Engineer: The target is bacterial peptide deformylase, and the site mixes greasy side chains with charged ones and exposed loop backbone. How does a helical minibinder suit all three?

The target sequence: MALLEIRTYPDPVLRKVAKPIDDINDDIIKLAEDMIETMRLFRGAGLAANQVGVPIRMIVLEPESDKKDRGNKKSDALILINPVIVKSEEEEIAEEGCLSLPKFYEYIKRAKKVSVKGLSTANIPFEMECDGHMARAFQHEIDHLNGVLFIDYLSPIKRNLFKKKYVKKDR

The 79-residue starting binder: SRRRRLDRLIDIAVDVYKAGDTEKDRRAALRAFRRFLRKHPDPELKRLYRQLRRARKNPKRFYKILMRFLRALLKARRQ

Analyst: Every structure and binding effect here is a computed prediction, presumably a fair guess, but never measured.

Engineer: The first round changes binder helix 1: Val16 to Asn, Tyr17 to Glu and Lys18 to Met. What do the originals touch?

Analyst: Val16 grazes target Lys103. Tyr17 rests on target Phe42 and Pro102 and hydrogen-bonds to the Leu99 backbone, while Lys18 bonds to the backbone of target Phe42 and Arg43. Predicted affinity falls, so the start remains the working design. Glu17 and Met18 still touch Phe42, and Glu17 pairs with target Arg171, but that probably cannot repay the lost hydrogen bonds.

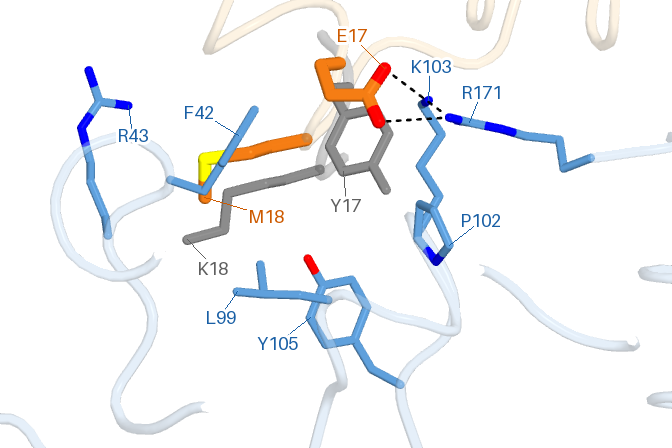
Lys18 to Met and Tyr17 to Glu near target Phe42, Arg43 and Arg171, with old side chains gray, new ones orange and target residues blue. Throughout, dashed lines are the polar contacts of just the one model drawn; the text goes by what most predictions agree on, which may be fewer bonds.

Engineer: What about Lys18 to Trp with Arg71 to Lys?

Analyst: Lys18 has those backbone bonds, and Arg71, in helix 4, bonds to the backbone of target Leu3. Computed binding goes down sharply. Trp18 lies against target Cys98, Leu99 and Pro102, and Lys71 still touches Leu3, but both positions lose their hydrogen bonds. Either loss could matter.

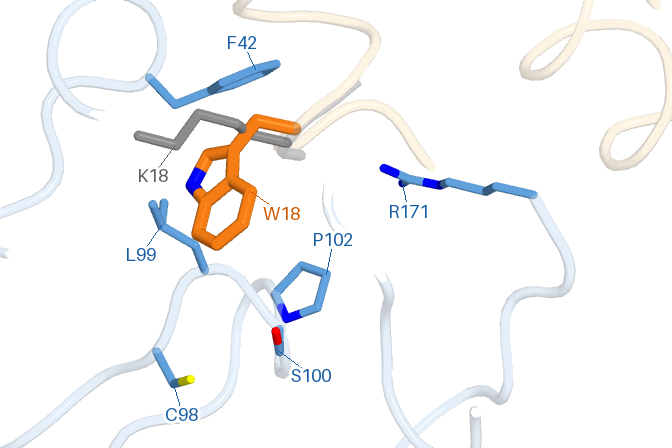
Lys18 to Trp near target Cys98, Leu99 and Pro102, with the old binder overlaid on the new pose.

Engineer: And Asp21 to Lys, Tyr63 to His and Leu74 to Ser?

Analyst: Asp21, in a loop, pairs with target Lys169. In helix 4, Tyr63 meets target Lys103, and Leu74 meets Leu3 and Leu41. The modelled interface improves, and this becomes the working design. His63 sits on target Pro102, while Lys21 and Ser74 make only glancing contacts. Elsewhere, binder Ile10, Tyr17 and Arg78 gain contacts, so the helices may settle better, though no single change can take credit.

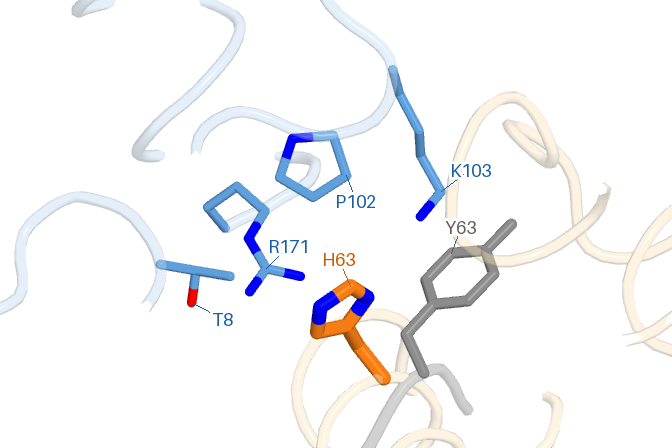
Tyr63 to His near target Pro102 and Lys103.

Engineer: What does Arg78 to Tyr do?

Analyst: Arg78, in helix 4, bonds to the backbone of target Met1 and forms a salt bridge with Glu37. The change is predicted to be neutral and is not kept. Tyr78 lies against Glu37 and hydrogen-bonds to it, plausibly an even trade.

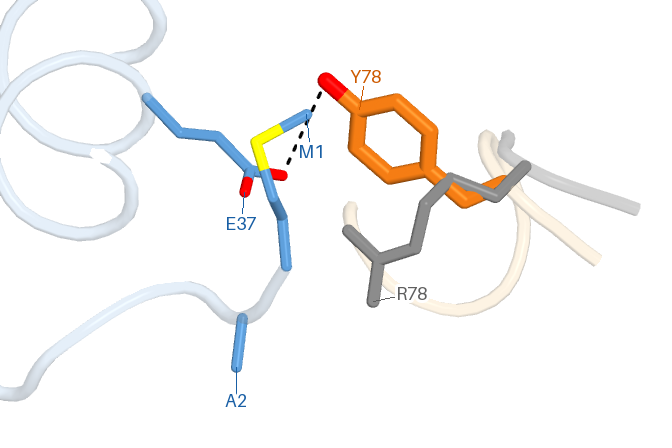
Arg78 to Tyr near target Met1 and Glu37.

Engineer: How about Lys21 to Arg with Arg71 to Tyr?

Analyst: Lys21 only brushes target Lys103, and Arg71 contacts just Leu3. Predicted affinity rises, and both changes carry forward. Arg21 leans on Lys103, while Tyr71 nestles among target Leu3, Leu4, Leu41 and Phe42 and bonds to the Leu4 backbone. A ring with a polar tip seems suited to this greasy patch, although this round cannot separate the two changes.

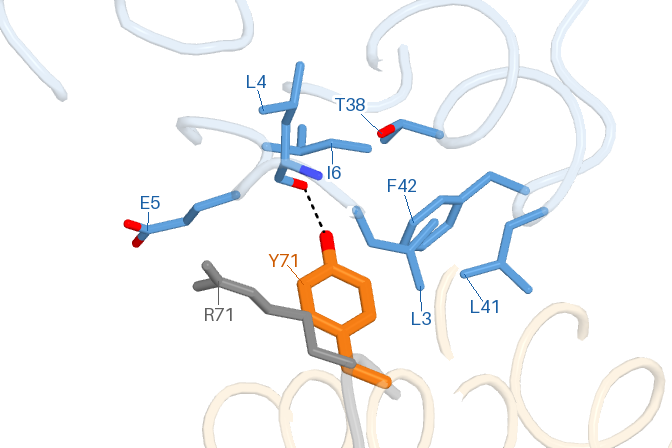
Arg71 to Tyr near target Leu3, Leu4, Leu41 and Phe42.

Engineer: Next come Val14 to Tyr, Gly20 to Gln and Pro59 to Trp.

Analyst: Val14, in helix 1, sits against target Phe42 and Arg43. Loop residue Gly20 skims target Lys103, and Pro59, in helix 4, meets target Arg171. The modelled interface deteriorates badly. No reliable pose emerges, so contacts cannot explain it, though three larger side chains might crowd the fit.

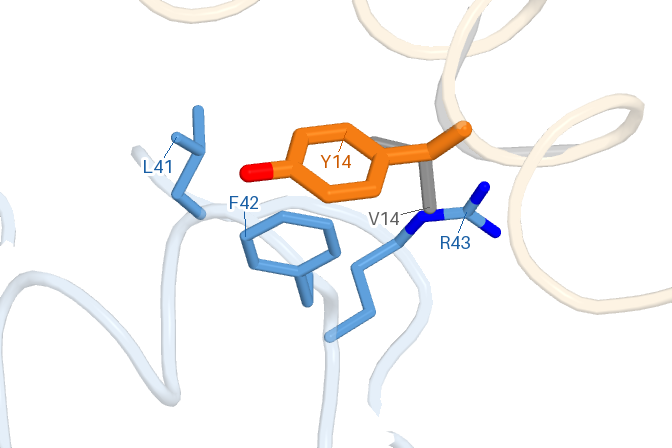
Val14 to Tyr, overlaid on the earlier pose, near target Leu41, Phe42 and Arg43.

Engineer: And Val14 to Ala with Lys18 to Ile?

Analyst: Both originals engage target Phe42 and Arg43. Predicted affinity falls steeply. The binder shifts, with Ala14 touching Phe42 and Ile18 touching target Ile6, Phe42 and Pro102, and binder Asp15 trades its salt bridge with Arg43 for one with Lys103. Losing lysine's bonds and valine's bulk may let helix 1 slide.

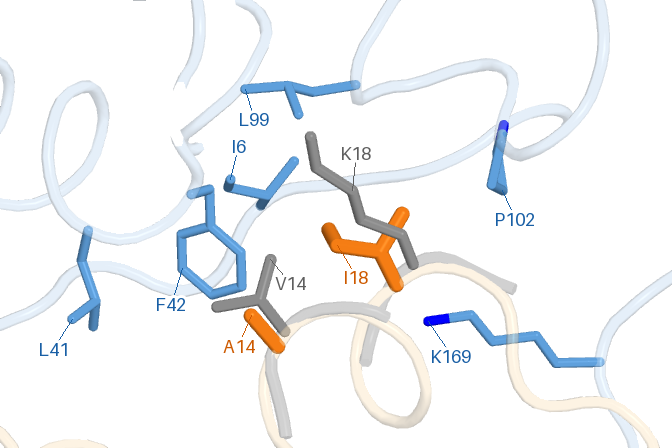
Lys18 to Ile and Val14 to Ala near target Ile6, Phe42 and Pro102, with the old binder overlaid on the new pose.

Engineer: What happens with Leu70 to Glu alone?

Analyst: Leu70, in helix 4, covers target Leu41 and Phe42. The change is predicted to be strongly deleterious, and the binder's placement becomes uncertain. The likely cost is stripping water from a carboxylate beside hydrocarbon that offers it no partner.

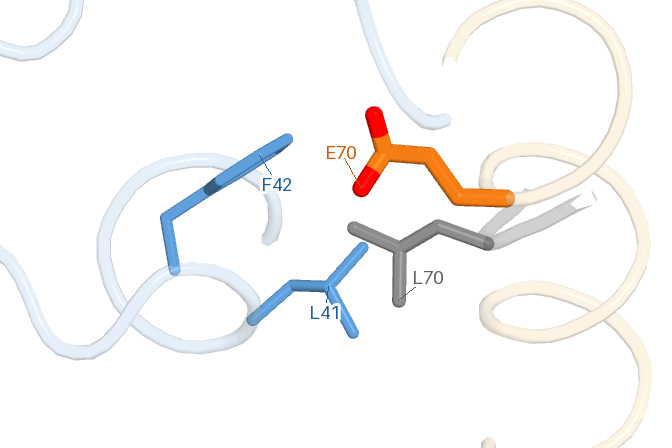
Leu70 to Glu, overlaid on the earlier pose, near target Leu41 and Phe42.

Engineer: Then Met67 to Lys with Tyr71 to Arg?

Analyst: Met67, also in helix 4, grazes target Ile6, and Tyr71 fills its greasy patch. Computed binding goes down a long way. Lys67 bonds to the Ile6 backbone, but Arg71 keeps only target Leu3. Losing the ring probably hurts, and the new charge at 67 may too.

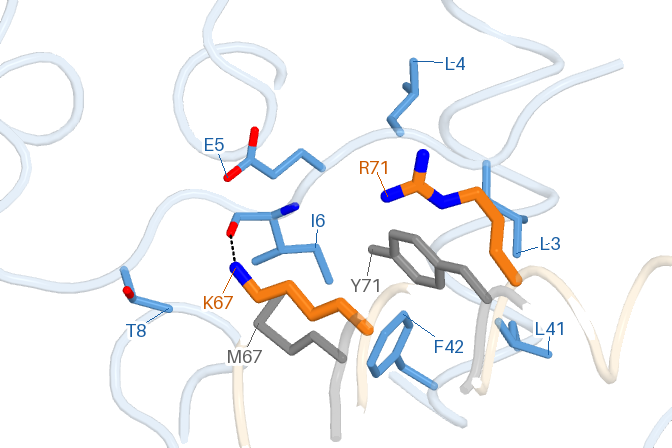
Tyr71 to Arg and Met67 to Lys near target Leu3, Leu4, Ile6 and Phe42.

Engineer: What of Lys18 to Phe with Gly20 to Pro?

Analyst: Lys18 bonds to the target backbone, and Gly20 just reaches target Lys103. The modelled interface deteriorates severely, leaving no trustworthy pose. A phenyl ring cannot replace those hydrogen bonds, and proline could distort the binder's loop.

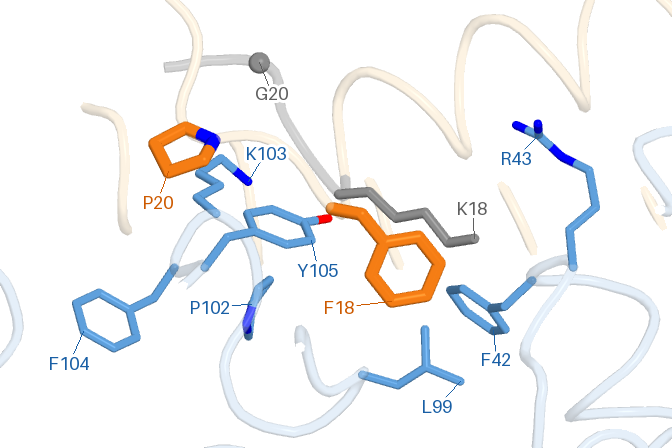
Lys18 to Phe and Gly20 to Pro, overlaid on the earlier pose, near target Phe42, Arg43 and Lys103.

Engineer: And Lys18 to Glu, Arg21 to His and Leu70 to Arg?

Analyst: Lys18 holds the same backbone, Arg21 rests on target Lys103, and Leu70 on target Leu41 and Phe42. Predicted affinity falls greatly, and the new contacts cannot be assigned. Glutamate cannot donate to backbone carbonyls, and arginine puts charge on a nonpolar surface, so either may contribute.

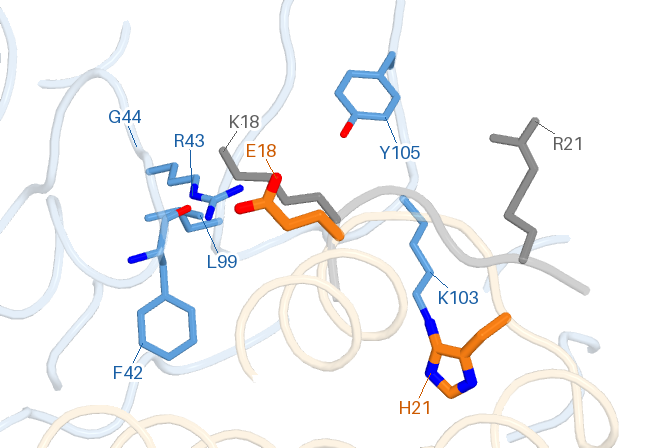
Lys18 to Glu and Arg21 to His near target Phe42, Arg43 and Lys103.

Engineer: What does Ser74 to Ala do?

Analyst: In the working design, Ser74 lies against target Leu41. Computed binding goes up, and Ala74 is kept. It touches the same residue, so contacts alone do not explain the gain. Alanine favors helices and brings no hydroxyl to bury against leucine, both plausible advantages.

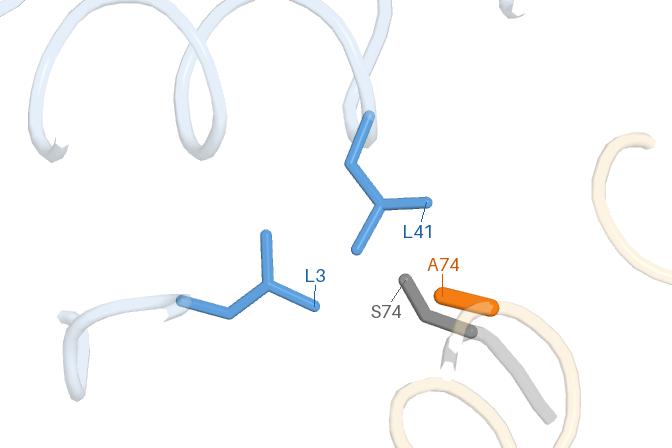
Ser74 to Ala near target Leu3 and Leu41.

Engineer: How does Lys18 to Phe fare by itself?

Analyst: Lys18 still bonds to the backbone of target Phe42 and Arg43, close to the latter's positive charge. The change is predicted to be highly deleterious. Phe18 contacts target Phe42, Leu99 and Pro102 and keeps the main-chain bond to Lys103, but lysine's side-chain bonds vanish, and binder Tyr17 loses its hold on Leu99. Those interactions apparently outweigh both added greasy contact and relief from charge repulsion.

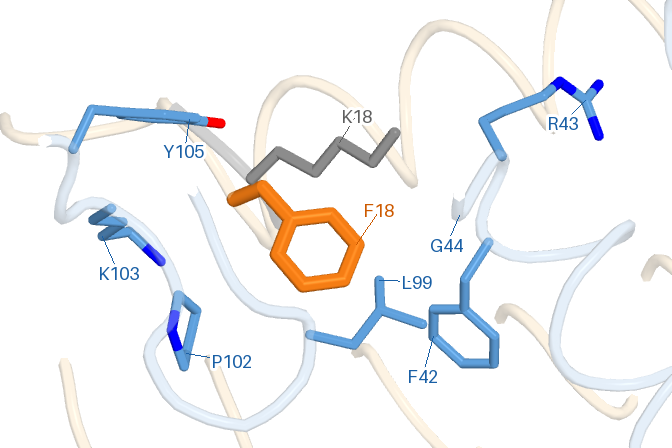
Lys18 to Phe near target Phe42, Arg43, Leu99 and Pro102.

Engineer: What about Ile10 to Tyr, Tyr17 to Ile and Arg77 to Tyr?

Analyst: Ile10, in helix 1, brushes target Leu41 and Arg70. Tyr17 sits among target Phe42, Leu99 and Pro102, and Arg77, in helix 4, bonds to the Arg70 backbone. Computed binding goes down drastically, with no dependable pose. Losing Tyr17's ring and hydroxyl is a reasonable suspect, but it is not isolated.

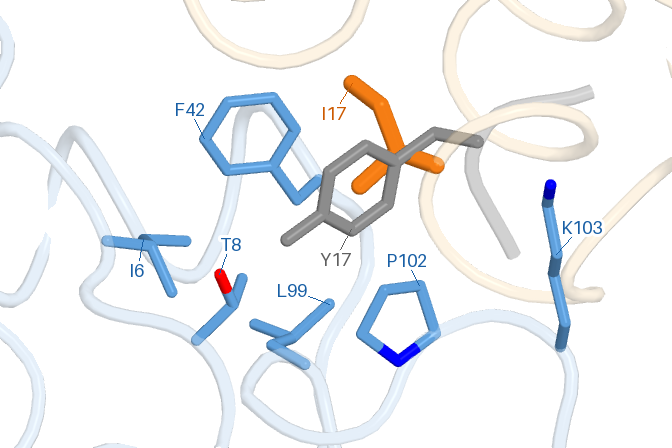
Tyr17 to Ile near target Phe42, Leu99 and Pro102.

Engineer: And Ile10 to Gln, Tyr17 to Gln and Ala19 to Tyr?

Analyst: Ile10 and Tyr17 start with those same contacts, and loop residue Ala19 skims target Lys103. The modelled interface deteriorates markedly. The pose is too uncertain to interpret. Glutamine probably cannot match the ring's packing at 17, though the other changes may share the blame.

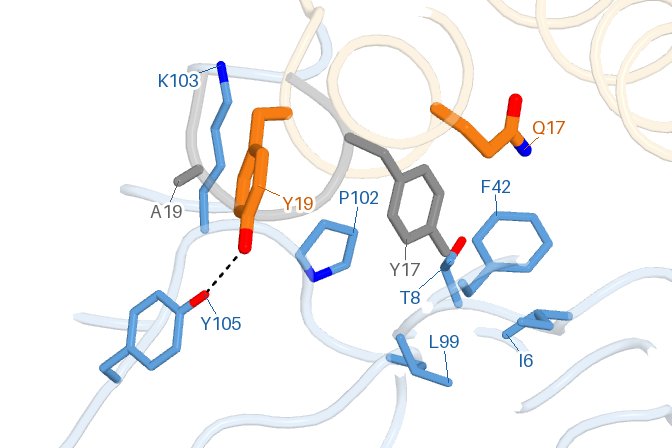
Tyr17 to Gln and Ala19 to Tyr near target Phe42, Leu99 and Lys103.

Engineer: Which design comes out best overall?

Analyst: The one carrying Asp21 to Arg, Tyr63 to His, Arg71 to Tyr and Leu74 to Ala, with predicted binding far better than the start: SRRRRLDRLIDIAVDVYKAGRTEKDRRAALRAFRRFLRKHPDPELKRLYRQLRRARKNPKRFHKILMRFLYALAKARRQ

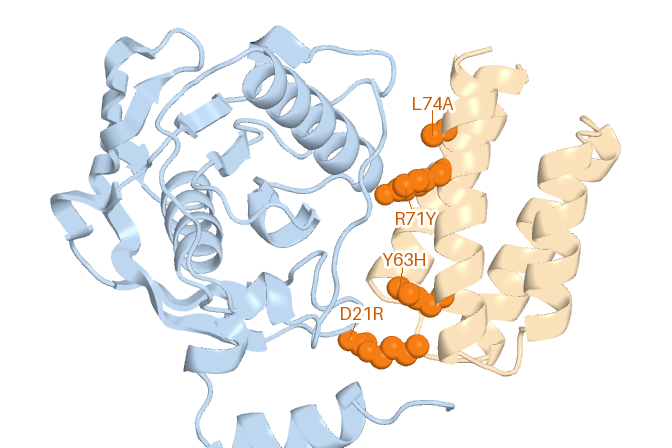
The final complex, with the target pale blue, the binder pale orange and side chains that differ from the start as orange spheres.

Engineer: So what does this target want from a binder?

Analyst: The predictions favor nonpolar cover over target Leu41 and Phe42, surrounded by hydrogen bonds to exposed backbone. On binder helix 1, that means compact Val14, Tyr17 with its ring and hydroxyl, and Lys18 donating to backbone carbonyls. On helix 4, it means greasy Met67 and Leu70, aromatic Tyr71 and small Ala74. Single changes support the choices at 18, 70 and 74, while the others rest on grouped changes.

Around that core, binder Arg21 and His63 meet target Lys103 and Pro102. Binder Asp11 and Asp15 pair with target Arg43, though neither is varied, and position 78 accepts arginine or tyrosine. The predictions disfavor charge at 70, and the combinations that remove either core tyrosine or resize Val14. They also disfavor trading Lys18 for a hydrophobic residue, even though it sits beside a like charge.